# A nanobody against a Lactobacillus DUF6933 protein

The starting design was a 124-residue nanobody that lay across a largely helical face of its target, a DUF6933 domain-containing protein from an unclassified Lactobacillus. All structures and binding outcomes here are computational predictions, not assay results.

Target (possibly a single domain of the protein): MIIYATKQTFERYKIVEPQNLSDPIKRELAEQTVQQEATDSLPEWGAKIFYFDRRKCLQLSNFASKFTLFLFDIKLADMDDLGSFIVTYLLRLYDGDTKMLAALHKMFEASPVVVFDRLKNRNVIATLNFAQREVVDEKYDLYDFFEGNVLNTLKINRFVNFRRLVTIKLNDKRKYIYPGERFRELLVERYR

Starting nanobody: QVQLVESGGGLVQAGGSLRLSCAASGRTFSVKAMGWFRQAPGKEREFVAAIIWRVDFTYYADSVKGRFTISRDNAKNTVYLQMNSLKPEDTAVYYCAAKLGSFAFRSSGAYDYWGQGTQVTVSS

The two are predicted to dock like this:
């Protein structure tokens, strides 16, 4: 899995590019992963930092589907284990969906490591910025997802992927989709 | 290096319960997930349960869901498998495993460290 992070995200989370990893085994694996997966939008994600309730948080958006995870209160140390957060949310969001759960496990086995690189794709940057502005800053109020003093982050991510329509271009036409349904469609087809 | 030691296996009657323990020692701070696998005679090693350490998320094989519970004690660096409503088909050697990677956790090949195993025998 390749995560292309914005400049600010790299700086604030002190991310290291694949070619600059100090461990030669990790460096070779990261470079191979980028080379093998960089032309396939399904294992490719964009990452952008945001702030909520005075905490550093991370937005992840899938290139192929615009499927998005809002991860809250992500520490520098959590970047070494970001895969645990991704796996947990994916398995919870699709709980009870036997076909999608099977496809997710095949994806985890096929792309078993998280690799960071710099985000340069203008369309992905624009998608991240628009979603963050709409969900975090302007149209929706994340404070409505508090249940007592606890933020219901699973409900936020379920809403974003299954109740918020986004546009994609298919065959030069704009189409409205739910990102969670599009992501499922692509994975179930890939890992049939 | 991480060392894993299982305990709590034995002989039990069908419908009974056992609790397996897996004590971890060494460089346990690098462990991302721990799992239980089992192997019956003449069969391939199969996934039973896993716990993802950082986020305290648990996952079960369909054959054990609702009967088995994986849990942890951070103070003791120990993972437990509570096995209830045991059946003769649960008879196997149970292995504890630990992984340093973040993703695949149902495949035995994803795990870097293994215990010696503990025998569980369920009589009818």
């Amino acid at each position: 899995m390749i995560i292309y992070a914005t400049k600010q995200t790299f700086e604030r989370y002190k991310i290291v590019e694949p070619q600059n990893l100090s461990d030669p085994i990790k460096r070779e694996l990261a470079e191979q992963t980028v080379q093998q997966e960089a032309t396939d939008s399904l294992p490719e994600w964009g990452a952008k930092i945001f702030y909520f309730d005075r905490r550093k948080c991370l937005q992840l958006s899938n290139f192929a589907s615009k499927f998005t995870l809002f991860l809250f209160d992500i520490k520098l140390a959590d970047m070494d284990d970001l895969g645990s957060f991704i796996v947990t949310y994916l398995l919870r969001l699709y709980d009870g969906d036997t076909k999608m759960l099977a496809a997710l496990h095949k994806m985890f086995e096929a792309s078993p490591v998280v690799v960071f690189d710099r985000l340069k794709n203008r369309n992905v940057i624009a998608t991240l910025n628009f979603a963050q502005r709409e969900v975090v800053d302007e149209k929706y109020d994340l404070y409505d997802f508090f249940e007592g003093n606890v933020l219901n982050t699973l409900k936020i991510n379920r809403f974003v992927n299954f109740r918020r329509l986004v546009t994609i271009k298919l065959n030069d036409k704009r189409k409205y989709i739910y990102p969670g349904e599009r992501f499922r469609e692509l994975l179930v087809e890939r890992y049939r | 290096q991480v060392q894993l030691v299982e305990s709590g296996g034995g002989l039990v009657q069908a419908g009974g319960s056992l609790r397996l323990s897996c004590a971890a020692s060494g460089r346990t701070f690098s462990v991302k997930a721990m799992g239980w696998f089992r192997q019956a005679p003449g069969k391939e090693r199969e996934f039973v349960a896993a716990i993802i350490w950082r986020v305290d998320f648990t996952y079960y094989a369909d054959s054990v869901k609702g009967r088995f519970t994986i849990s942890r004690d951070n103070a003791k660096n120990t993972v437990y498998l509570q096995m209830n409503s045991l059946k003769p088909e649960d008879t196997a050697v149970y292995y504890c495993a630990a992984k340093l990677g973040s993703f695949a956790f149902r495949s035995s090949g994803a795990y870097d460290y293994w215990g010696q195993g503990t025998q569980v025998t369920v009589s009818s």

Numbering runs sequentially along each chain, without an antibody scheme. The binder's CDR2 covered the target helix running through Ser84, Phe85, Val87, Thr88, Leu91 and Arg92. CDR3 reached the neighbouring target patch around His105, Phe108 and Pro112, while Lys32 in CDR1 rested against target Asp81. Each trial edited the best design so far, called the parent.

## The CDR2 and CDR3 contact surface

Trial 1 combined F103Y and F105Y, and predicted affinity decreased sharply. Binder Phe103 had nestled among target Met1, Gly83, Val87, Phe108, Pro112, Val113 and Val114, while binder Phe105 touched target Val87, Leu91 and His105. The variant could not be placed confidently. Burying hydroxyls in such greasy surroundings may have been costly, though either edit could be responsible.

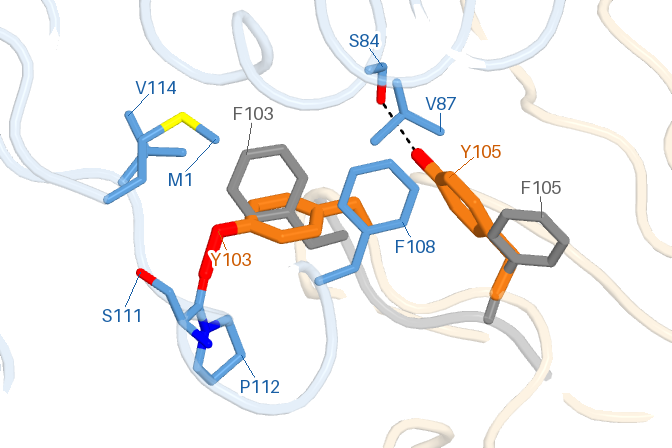
F103Y and F105Y near target Val87, Phe108 and Pro112, with old side chains gray, new ones orange and target residues blue. Here and below, any dashes link polar atoms that lie close in one sampled model; the discussion ignores those that don't recur across predictions.

Trial 2, I52E with S102K, was far inferior by the score. Binder Ile52 had leaned on target Ser84 and Val87, and binder Ser102 on target Gly83. No reliable pose emerged, perhaps because two long, charged side chains fitted poorly so close to the helix.

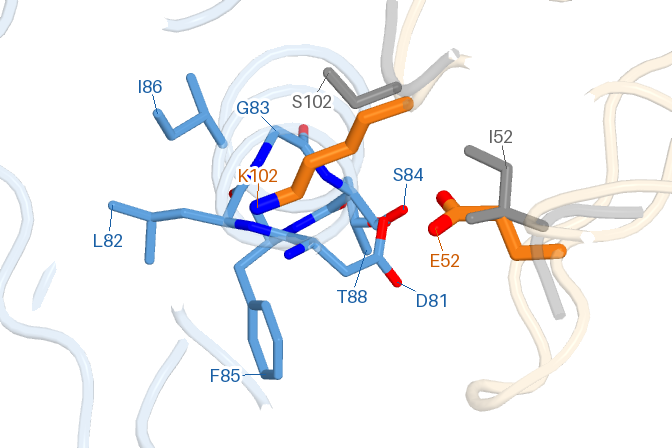
I52E and S102K overlaid on the parent's pose, beside target Gly83, Ser84 and Phe85.

In trial 3, F57T was predicted to be very harmful. The binder's ring had spanned target Thr88, Leu91 and Arg92, and without it the pose became uncertain. Threonine was probably too short to cover that surface.

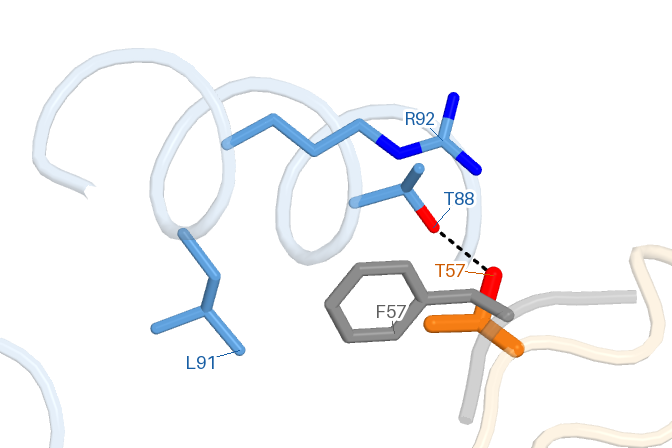
F57T beside target Thr88, Leu91 and Arg92.

Trial 4 paired V55F with F103G, and predicted affinity was much lower, with no dependable pose. Binder Val55 had fitted against target Phe85 and Thr88, where a ring might crowd the helix. Glycine at 103 also removed the binder's most widely connected side chain, so both edits were suspect.

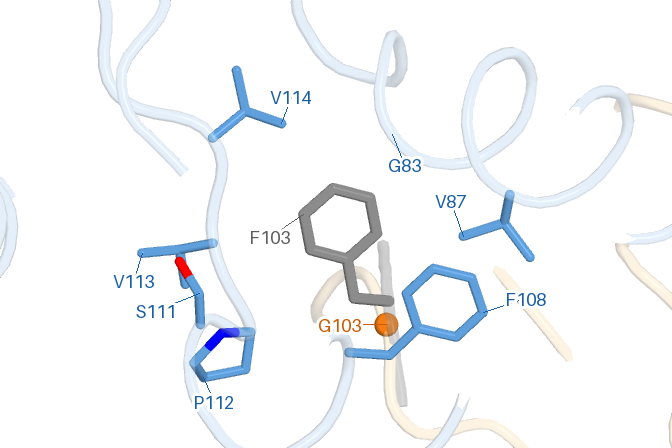
F103G overlaid on the parent's pose, near target Val87, Phe108, Pro112 and Val114.

## Around Asp81 and Phe85

K32Y, in trial 5, decreased predicted affinity. Tyrosine still touched target Asp81, and binder Ser102 gained a hydrogen bond to that residue, but binder Phe103 lost target Val113. Removing a positive charge beside an aspartate may have contributed.

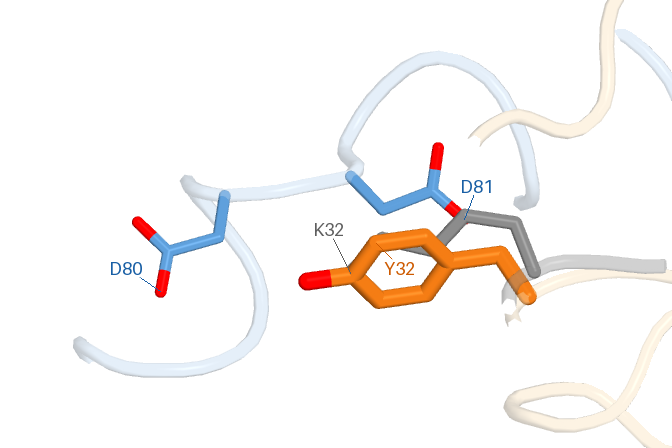
K32Y next to target Asp80 and Asp81.

Trial 6 tested V55I, which was inferior by the score. Isoleucine kept valine's contacts with target Phe85 and Thr88 and added Ser84, while binder Ile52 lost target Val87. The extra carbon may have disturbed a snug fit, but the contacts gave no clear explanation.

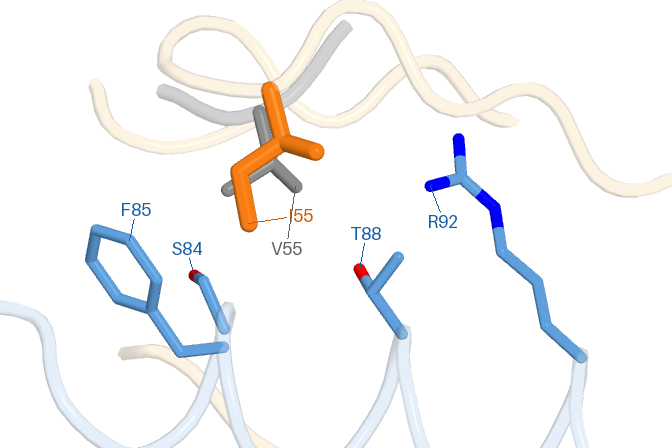
V55I among target Ser84, Phe85, Thr88 and Arg92.

## The His105 helix and the Pro112 pocket

Trial 7 introduced Y59P and R106G, and predicted affinity fell steeply. Binder Tyr59 had touched target Leu91 and hydrogen-bonded to target His105, which binder Arg106 also contacted. No trustworthy pose remained. Neither replacement could supply those side-chain contacts, and proline may also have distorted the backbone.

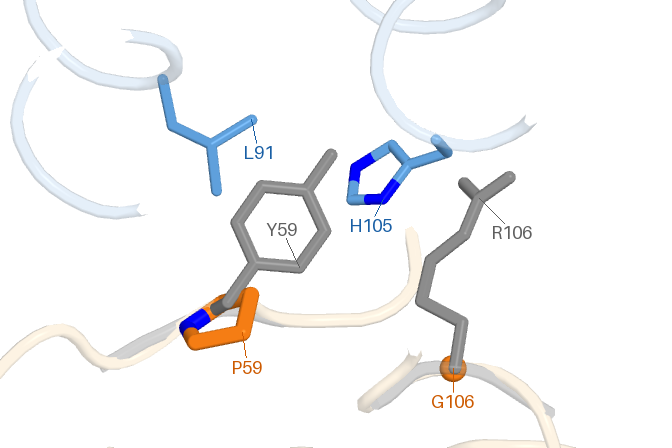
Y59P and R106G overlaid on the parent's pose, by target Leu91 and His105.

With R106W in trial 8, predicted affinity increased. Arginine had touched only target His105, whereas tryptophan also reached Val87, Phe108 and Glu109 and hydrogen-bonded to Glu109. An indole offers a broad nonpolar face plus a donor, which apparently suited this mixed patch. Binder Ile52 lost target Val87 and binder Phe105 lost target His105, but the variant became the parent.

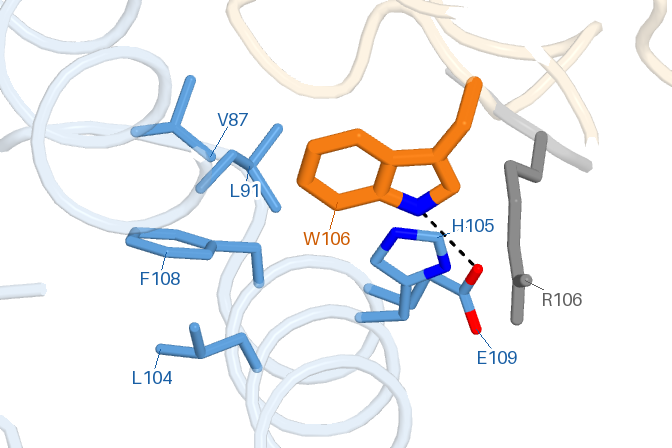
R106W near target Val87, His105, Phe108 and Glu109.

Trial 9 added G101N and F103L, together predicted to be helpful. Binder position 101 remained marginal, grazing target Pro112 instead of Asp81. Leucine kept phenylalanine's contacts with target Gly83, Val87, Phe108, Pro112 and Val114, dropped Val113, and gained a backbone-to-backbone hydrogen bond with Pro112. A smaller side chain may have let the loop settle closer, although neither edit was tested alone. Both were carried forward.

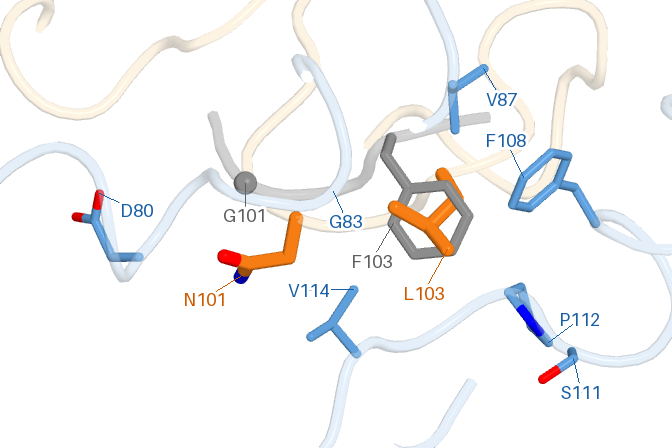
G101N and F103L near target Asp80, Phe108, Pro112 and Val114.

## Along the Asp78–Arg92 stretch

Trial 10, R54Y plus Y59K, left predicted affinity far lower. The pair removed binder Arg54's salt bridge to target Asp78 and its contact with Phe85, along with the binder tyrosine that engaged target Leu91 and His105. The pose was unresolved, plausibly because CDR2 had lost support at both ends.

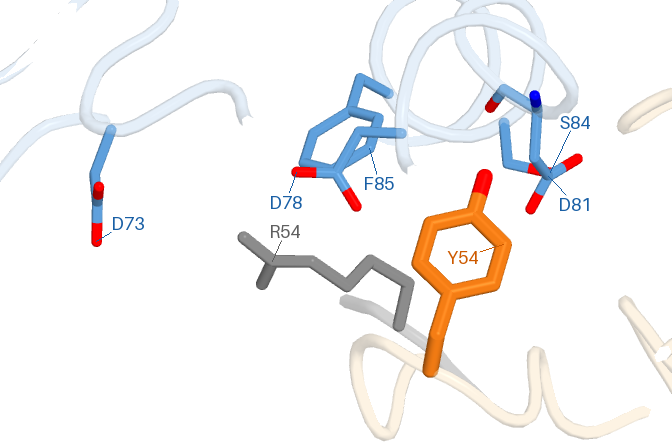
R54Y overlaid on the parent's pose, near target Asp73, Asp78 and Phe85.

F57A was predicted to be harmful in trial 11. Alanine only brushed target Thr88, leaving Leu91 and Arg92 out of reach. Binder Tyr59 gave up target His105 for a hydrogen bond to Thr88, and binder Leu103 lost its backbone bond to target Pro112. Despite small gains elsewhere, this suggested that the ring also helped position the rest of the interface.

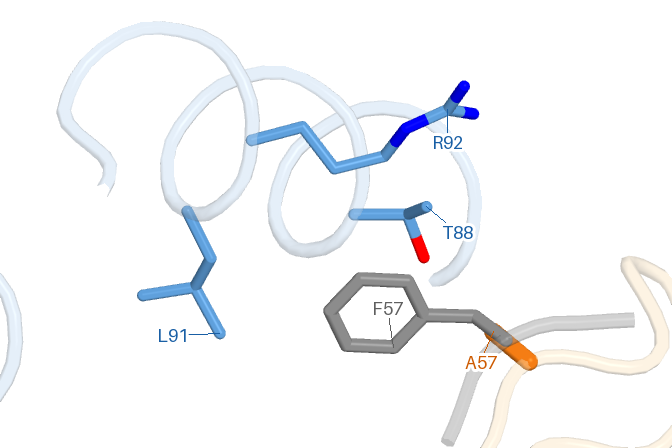
F57A beside target Thr88, Leu91 and Arg92.

## CDR3 and the acidic edges

Trial 12 brought L103M and W106V, a pair predicted to be harmless, with essentially no change. Methionine retained leucine's contacts and added target Met1. Valine kept only target His105, losing Val87, Phe108 and the Glu109 hydrogen bond. Binder Ile52 and Phe105 regained target Ser84 and His105, respectively, so gains and losses may have cancelled. The parent was retained.

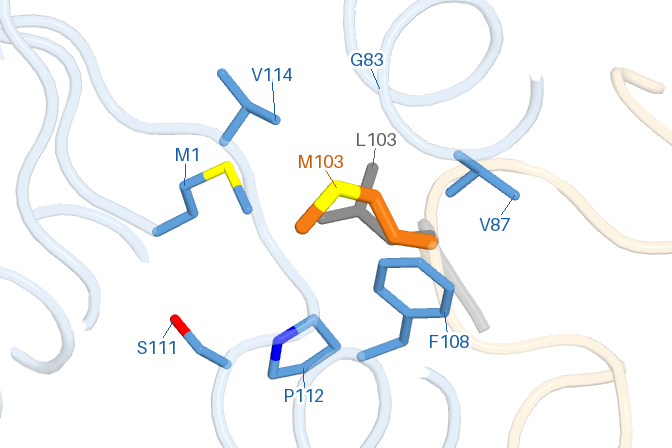
L103M among target Met1, Phe108, Pro112 and Val114.

Trial 13, K32R with S107V, was superior by the score. Binder Ser107 had made no consistent contact, whereas valine rested against target Glu109. Arginine at 32 only skimmed target Asp81, and binder Arg54 lost some packing against target Asp78. The valine contact was the visible gain, but the credit could not be divided. Both edits entered the parent.

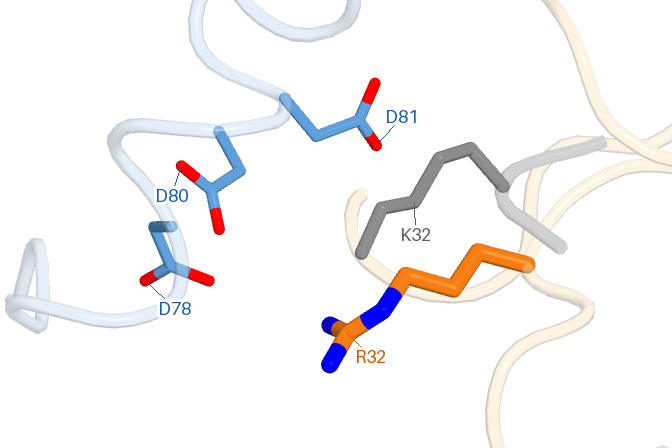
K32R near target Asp78, Asp80 and Asp81.

## Around Thr88 and Phe108

Trial 14 applied F57T to this parent, and predicted affinity decreased greatly. Threonine merely grazed target Thr88 and Arg92 and missed Leu91. Binder Tyr59 lost target His105, and binder Arg54 shifted its hydrogen bond from the backbone of target Asp73 to that of Ala77. A new salt bridge between binder Arg32 and target Asp80 did not compensate. Lost ring coverage again seemed the likely cause, though the contacts did not explain why threonine cost more than alanine had.

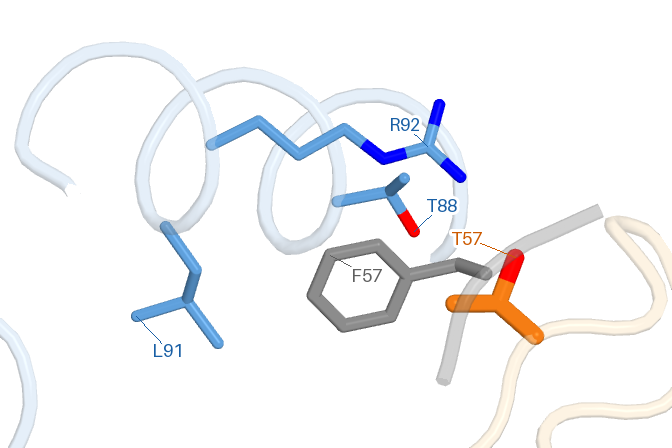
F57T against target Thr88, Leu91 and Arg92.

In trial 15, V55N and L103W gave lower predicted affinity. Asparagine hydrogen-bonded to target Thr88 but surrendered valine's packing on Phe85 and Thr88 and its backbone bond to Arg92. Tryptophan touched the same target residues as leucine, exchanging the Pro112 bond for hydrogen bonds to the backbones of Phe108 and Ser111. Binder Ala104 also lost target Glu109. The new polar contacts, including those from binder Ser102 to target Asp81, apparently did not repay the losses.

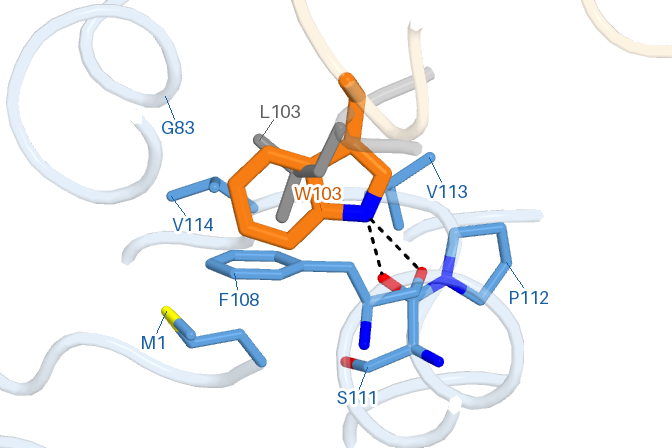
L103W among target Met1, Phe108, Ser111 and Pro112.

Trial 16 combined R54M and L103F and was predicted to be strongly harmful. Binder Arg54 had bonded to target Asp73 and Asp78 and leaned on Phe85, while methionine made only glancing contact with Ala77, Asp78 and Asp81. Phenylalanine at 103 regained target Val113 but lost Met1 and the Pro112 backbone bond. Since earlier parents had accommodated that ring, the missing arginine was the likelier problem.

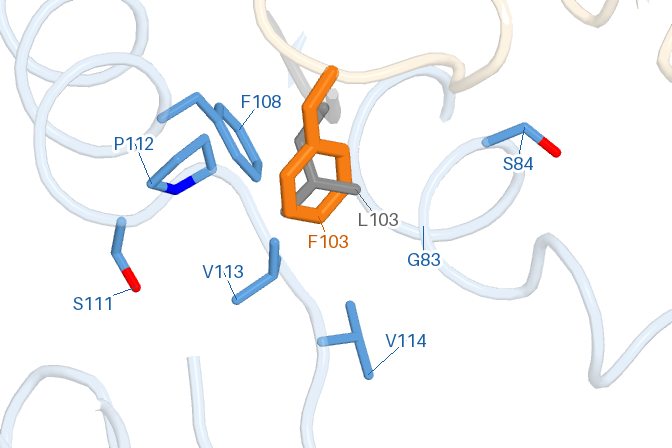
L103F near target Phe108, Pro112, Val113 and Val114.

V55L with F57D, in trial 17, was much inferior by the score. Leucine still touched target Phe85 and Thr88 but lost the backbone bond to Arg92. Aspartate kept target Thr88 and formed a salt bridge with Arg92, yet abandoned Leu91. Binder Tyr59 again lost target His105, and binder Arg54 lost target Asp73. An exposed charge pair was probably a poor substitute for aromatic packing, although the leucine may have contributed.

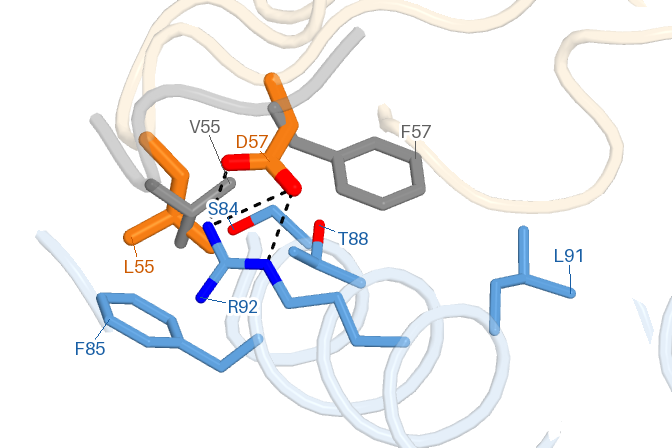
V55L and F57D along target Phe85, Thr88, Leu91 and Arg92.

## The whole interface

The best design was the trial 13 variant, carrying K32R, G101N, F103L, R106W and S107V. Its predicted affinity was far higher than the starting design's, and its interface was modelled with confidence.

Final nanobody: QVQLVESGGGLVQAGGSLRLSCAASGRTFSVRAMGWFRQAPGKEREFVAAIIWRVDFTYYADSVKGRFTISRDNAKNTVYLQMNSLKPEDTAVYYCAAKLNSLAFWVSGAYDYWGQGTQVTVSS

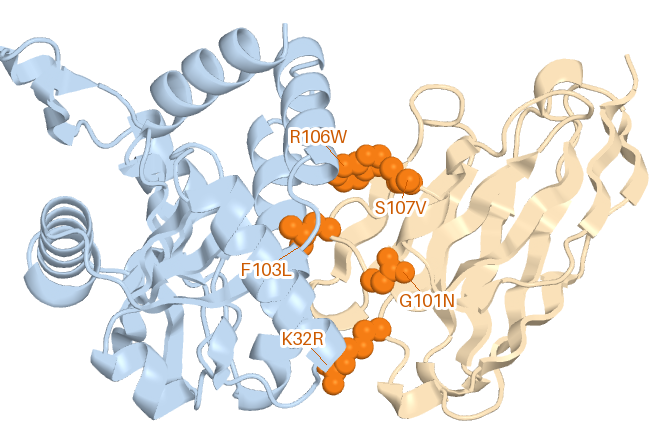
The final complex, with the target pale blue, the binder pale orange and side chains that differ from the start as orange spheres.

## What this target wants from a binder

In CDR2, the predictions favored keeping the starting side chains. Binder Phe57 had the clearest support, covering target Thr88, Leu91 and Arg92 where every smaller replacement fared worse. Compact Val55 suited target Phe85 and Thr88, and even isoleucine was disfavored. Binder Arg54 supplied a positive charge for target Asp78, and binder Tyr59 a ring and hydrogen bond for target His105, though both were changed only in paired edits.

In CDR3, the predictions favored nonpolar coverage supported by hydrogen bonds. Position 103 suited a medium hydrophobe, leucine or possibly methionine, with its backbone bonded to target Pro112. Binder Phe105 covered target Val87 and Leu91. Tryptophan at 106 improved on arginine, reaching target Phe108 and Glu109, though valine was tolerated alongside Met103. Valine at 107, arriving together with Arg32, extended the contact with target Glu109.

The predictions argued against shrinking binder position 57, enlarging 55, or putting tyrosine at 32 beside the target's aspartates. More tentatively, they disfavored charges at 52 and 102 and hydroxyls at 103 and 105. New hydrogen bonds and salt bridges repeatedly failed to rescue designs that had given up hydrophobic packing.